Student: The target is an NRDE family protein: MCLIVFDWRPDALDGPLFTLTANRDEFFRRTAQPIGWWHDASGVLAGRDLVGGGTWLGMSRDGRFAALTNYRAPHDMRVDAPTRGTLVSDWLTSGHPGVHRAPGRGKTDANHKAPREAPSDAGTGEDNVGAEHECPLAYLHRVARTGEIYNGFNLLVGDWKRRELAWYCNRSNLAPALLAPGTHGISNAILDTPWPKLVRKRSELRELLARDPMPPLERLIDLMRDPRVASDAELPSTGIPLERERALSAAFIETPEYGTRGTTALRVVANGEMVSVAVAERSDDNGSHRIVRPGDFERSFAFNVERQIA

The starting design is a 67-residue minibinder: MDKDDEPVDGLDSMMEDAKKVMKEVMKEYPGATAEEILEKVMEKLPQVREYKRLRKMLLEYLRRLLK

What is the site like?

Tutor: It is mostly loops, including the target's stretch from Arg72 to Thr83, with Arg84 just beyond and Phe27 and Tyr258 on strands. The structures and outcomes here are model predictions, so experiments might show something different. The starting binder has no reliable placement on the target.

Student: What does Glu6Met/Asp9Glu do to the binder?

Tutor: Predicted affinity is essentially unchanged. The swaps remove a loop charge and lengthen an acid in the first helix, but the binder still finds no definite position. The start remains the incumbent.

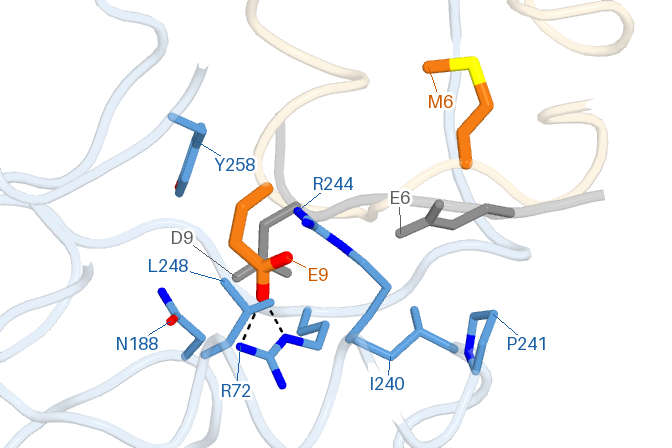
Glu6Met/Asp9Glu near target Arg72, Arg244 and Tyr258, with old side chains gray, new ones orange and target residues blue. The close-ups each come from a single predicted structure, whose polar contacts are dashed; the text follows the consensus of the predictions, so the two can differ.

Student: And Asp12Tyr/Met15Arg?

Tutor: That design scores below the start and is dropped. It puts an aromatic ring and a positive charge on the first helix, but with neither version reliably docked, contacts cannot explain the decline.

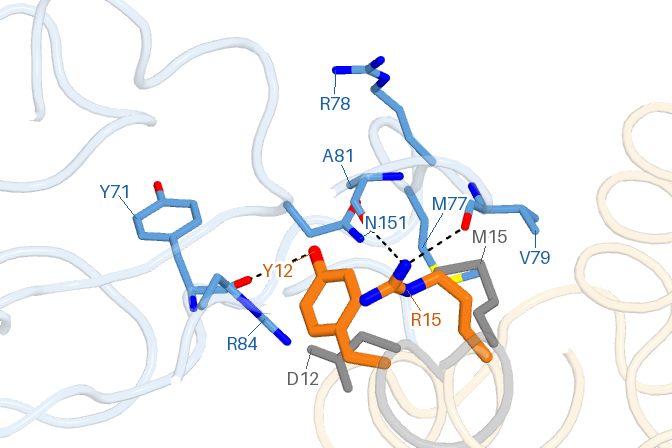
Asp12Tyr/Met15Arg with target Met77, Val79, Arg84 and Asn151.

Student: What about Ser13Asp/Met15Leu?

Tutor: It is a better predicted binder and becomes the incumbent. A defined pose now appears. Binder Asp13 forms a salt bridge with target Arg84 and hydrogen bonds with Asn70 and, through its own backbone, Arg30, though it lies near the like-charged Glu26. Binder Leu15 rests against target Val79. An acid facing arginines and a hydrocarbon facing valine both make chemical sense, but either swap could be responsible.

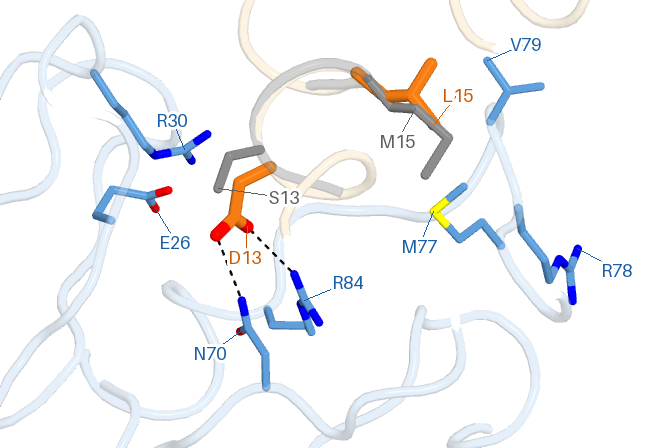
Ser13Asp/Met15Leu with target Glu26, Arg30, Asn70, Val79 and Arg84.

Student: How does Tyr61Trp/Arg64Pro compare?

Tutor: The modelled interaction gets weaker, so both swaps are discarded. In the binder's fourth helix, Tyr61 lies against target Val79 and Asp80, and Arg64 grazes Asp80. After the swaps, the pose is uncertain again. Proline may disrupt the helix, or tryptophan may be too bulky.

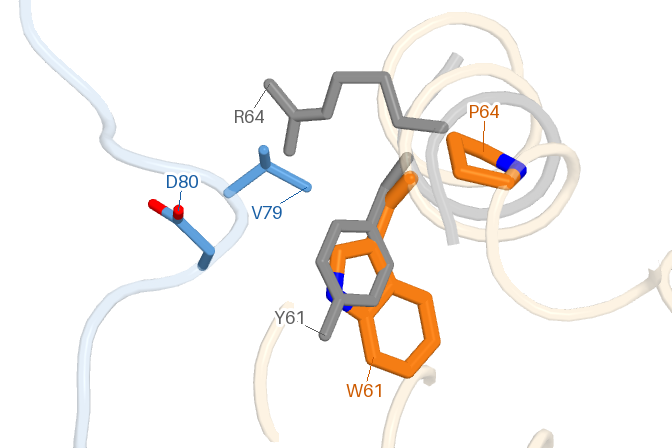
Tyr61Trp/Arg64Pro beside target Val79 and Asp80.

Student: What happens with Lys19Asn?

Tutor: Predicted affinity increases greatly, making this the incumbent. Binder Lys19 touches target Val79 and hydrogen bonds to the backbone of Val79 and Ala81. The shorter, neutral Asn19 keeps the Ala81 bond and nestles against Val79 and Asp80.

Neighboring contacts shift too. Binder Glu16 leaves target Arg30 and the repulsive Asp49 for a salt bridge with Arg84 and a hydrogen bond to Asn151. Binder Asp12 meets Arg84, while Asp13 loses its backbone bond to Arg30. The gain may therefore come from the whole helix seating better.

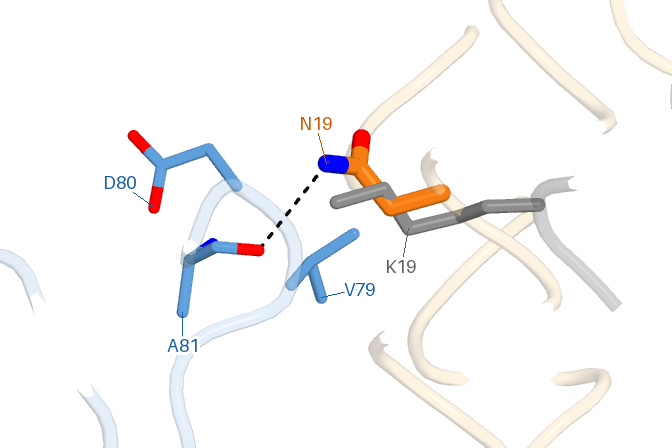
Lys19Asn beside target Val79, Asp80 and Ala81.

Student: And Pro7Asn, in the binder's opening loop?

Tutor: It scores level with the incumbent, which stays. Binder Pro7 contacts target Pro74 and His75, whereas Asn7 contacts Pro241. Binder Glu6 loses Pro241, and binder Arg53 gains Met77. The loop seems able to trade partners at little cost.

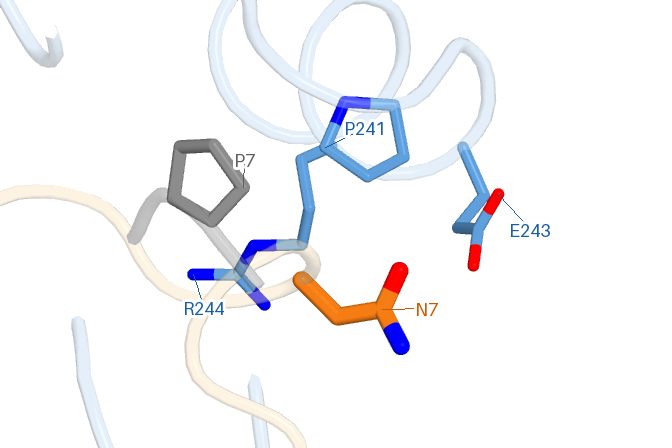
Pro7Asn near target Pro241, Glu243 and Arg244, with the old binder laid onto the new pose.

Student: What does Asp13His/Lys20Thr do?

Tutor: It makes a poorer predicted binder and is set aside. Binder His13 hydrogen bonds to target Glu26, removing the like-charge pairing, but gives up Asp13's salt bridges with Arg30 and Arg84 and its bond to Asn70. Binder Thr20 loses Lys20's hydrogen bonds to the backbone of target Val51 and Gly52. Either loss could matter, and easing the repulsion apparently does not compensate.

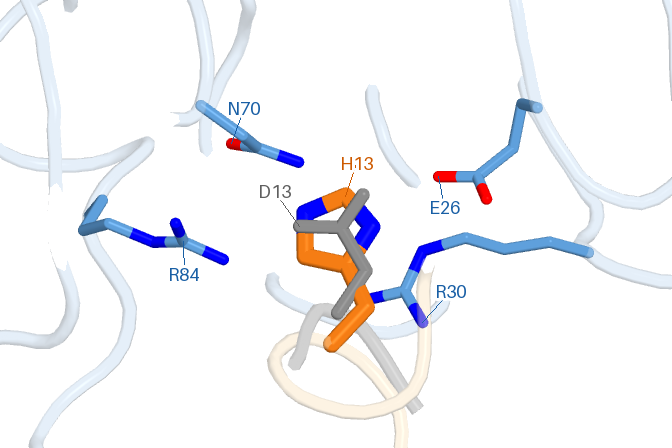
Asp13His among target Glu26, Arg30, Asn70 and Arg84.

Student: What about Lys20Arg?

Tutor: The modelled interaction holds steady, so Lys20 stays. Binder Arg20 still reaches the backbone of target Val51, though not Gly52, and binder Asn19 loses its bond to Ala81. Either long, positive side chain seems adequate here.

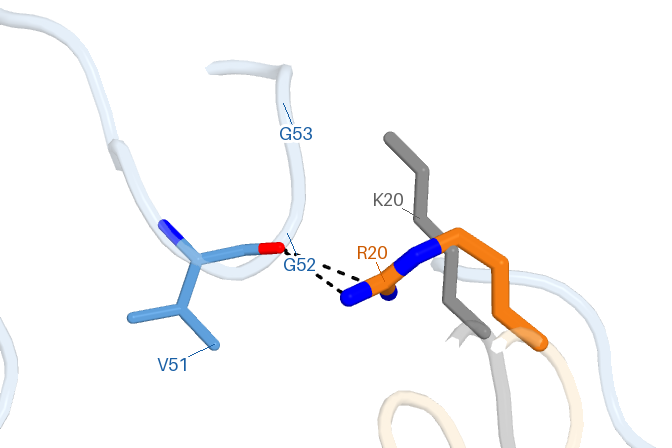
Lys20Arg beside target Val51, Gly52 and Gly53.

Student: And Arg53Lys?

Tutor: Predicted affinity is about the same, and the incumbent stands. Arg53, in the binder's fourth helix, hydrogen bonds to the backbone of target Pro74, while Lys53 only brushes Pro74 and Met77. That bond probably contributes little.

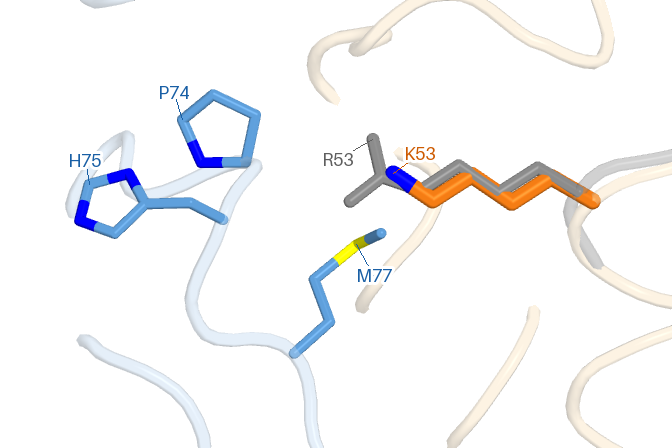
Arg53Lys near target Pro74, His75 and Met77.

Student: How does Asp9Asn/Tyr61Glu fare?

Tutor: It is expected to be a weaker binder, so neither swap is kept. Binder Asn9 preserves Asp9's contact with target Leu248 and hydrogen bond to Tyr258, but loses the salt bridge with Arg72. Binder Glu61 still touches target Val79, yet places a negative charge beside Asp80, where tyrosine simply packs. Binder Asn19 also loses its Ala81 bond. Both charge changes look unfavorable, though their effects cannot be separated.

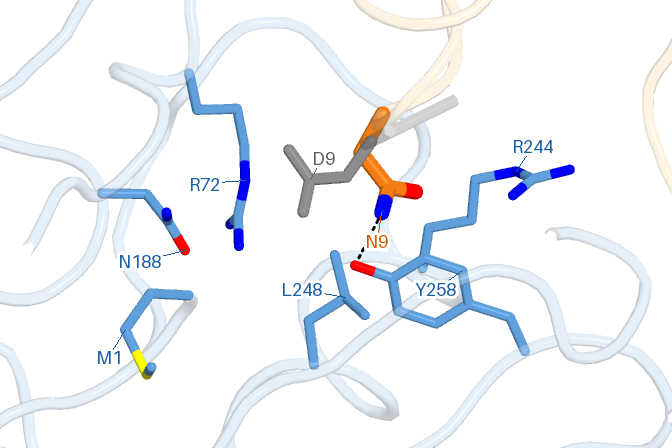
Asp9Asn with target Arg72, Leu248 and Tyr258.

Student: What about Asp12Pro/Glu16Thr?

Tutor: This design scores above the incumbent and replaces it. Both binder acids give up salt bridges with target Arg84, and position 16 also loses its hydrogen bonds to Asn151 and the Arg84 backbone. Binder Pro12 stays against target Met77 and Asn151, while Thr16 fits against Pro82 and Thr83 and hydrogen bonds to the Ala81 backbone.

Nearby, binder Pro7 moves from target Pro74 to Phe27 and Tyr258, binder Val8 gains Arg72, and binder Glu6 and Asp9 lose Pro241 and Leu248, respectively. Compact side chains may fit this loop more closely while Asp13 still pairs with Arg84. Proline is also easier to accommodate early in a helix. Neither swap can take the credit alone.

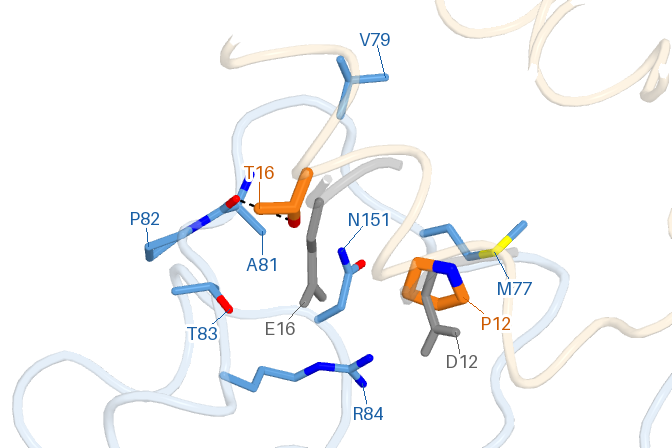
Asp12Pro/Glu16Thr with target Met77, Ala81, Pro82, Thr83, Arg84 and Asn151.

Student: What does Pro7Asn/Leu58Val do on that background?

Tutor: It leaves predicted affinity much as it is, and is not adopted. Binder Asn7 lies against target Phe27 and Tyr258, just as proline does. The shorter Val58 loses binder Leu58's contact with target Val79, suggesting that this contact is dispensable.

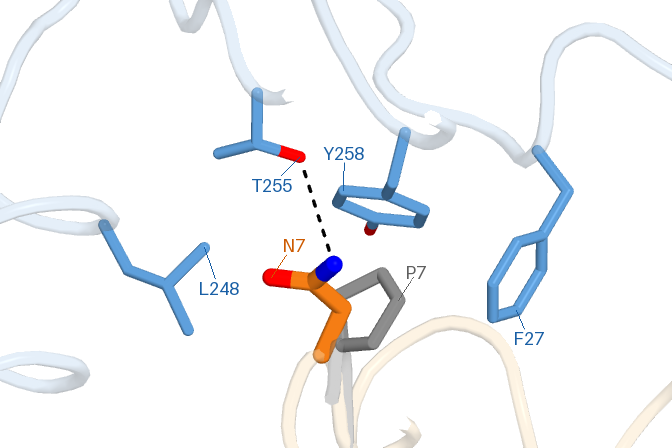
Pro7Asn near target Phe27 and Tyr258.

Student: And Pro7Asn/Lys44Arg?

Tutor: The design scores on a par with the incumbent, which is retained. Binder Asn7 again meets target Phe27 and Tyr258. Position 44, in the binder's second helix, has no lasting target contact as lysine or arginine, so this conservative swap has little to alter.

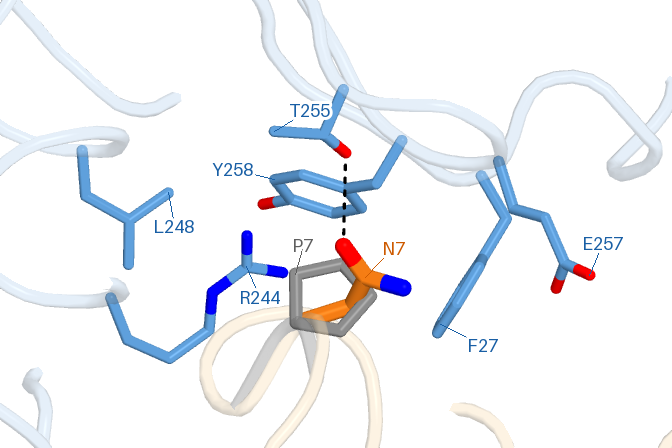
Pro7Asn with target Phe27, Arg244, Glu257 and Tyr258.

Student: What happens with Met22Ala?

Tutor: The modelled interaction is neither stronger nor weaker, and Met22 stays. It only skims target Val79 from the binder's first helix, and alanine has no steady contact. The position appears peripheral.

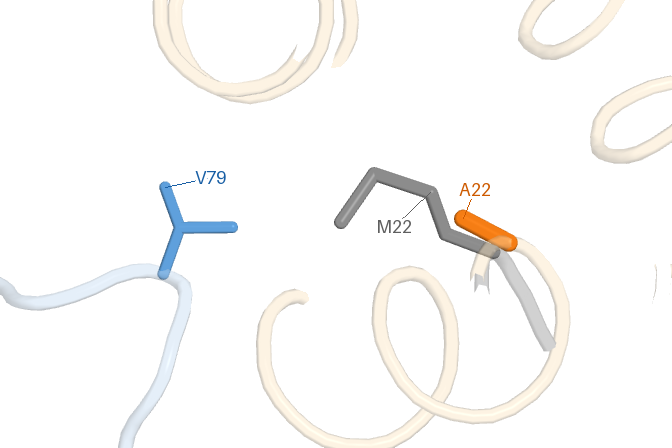
Met22Ala near target Val79.

Student: How about Pro7His/Leu11Phe?

Tutor: It is an equally good predicted binder, so the incumbent remains. Binder position 7 moves from target Phe27 and Tyr258 to Pro74, Met77 and Ile240, while position 11 moves from Met77 to Phe27. Binder Val8 leaves target Arg72, Pro74 and Ile240 for Phe27, Arg244 and Tyr258. Much the same surface is covered by different residues, which may explain the tie.

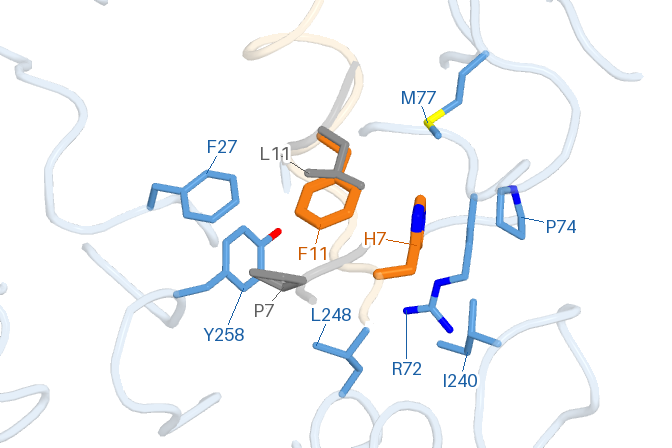
Pro7His/Leu11Phe with target Phe27, Pro74, Met77, Ile240 and Tyr258.

Student: Which design is best overall?

Tutor: The one carrying Asp12Pro/Ser13Asp/Met15Leu/Glu16Thr/Lys19Asn, all in the first helix. It is expected to be a far stronger binder than the start, and its modelled interface is confident.

Its sequence is: MDKDDEPVDGLPDMLTDANKVMKEVMKEYPGATAEEILEKVMEKLPQVREYKRLRKMLLEYLRRLLK

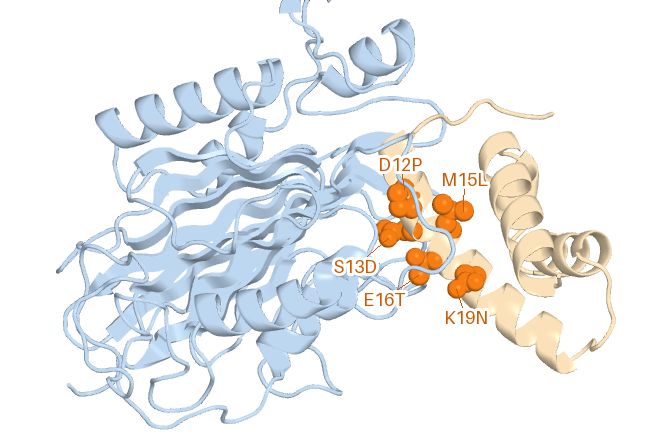
The final complex, with the target pale blue, the binder pale orange and side chains that differ from the start as orange spheres.

Student: So what does this target want from a binder?

Tutor: The predictions favor a helix with compact side chains along the target's loop from Met77 to Thr83. That means nonpolar Pro12 and Leu15 against target Met77 and Val79, and small, neutral, polar Thr16 and Asn19 beside them. Lys19Asn is the only gain traced to a single swap. From the binder's fourth helix, Met57 and Tyr61 add packing on the same loop.

They also favor acids facing the target's arginines: binder Asp9 at Arg72 and Asp13 at Arg84. Binder Asp17 at Arg30, Glu50 at Arg29, and Asp5 and Glu6 at Arg244 follow that pattern, though their contributions are not isolated. Target Phe27 offers an aromatic surface for binder Pro7, Met14 and Tyr51.

Binder positions 7, 11, 22, 44, 53 and 58 tolerate the swaps tried, and position 20 accepts lysine or arginine. Judging from paired swaps, the predictions argue against neutralizing Asp9 or Asp13, shortening Lys20, placing an acid beside target Asp80, or combining extra bulk at 61 with proline at 64.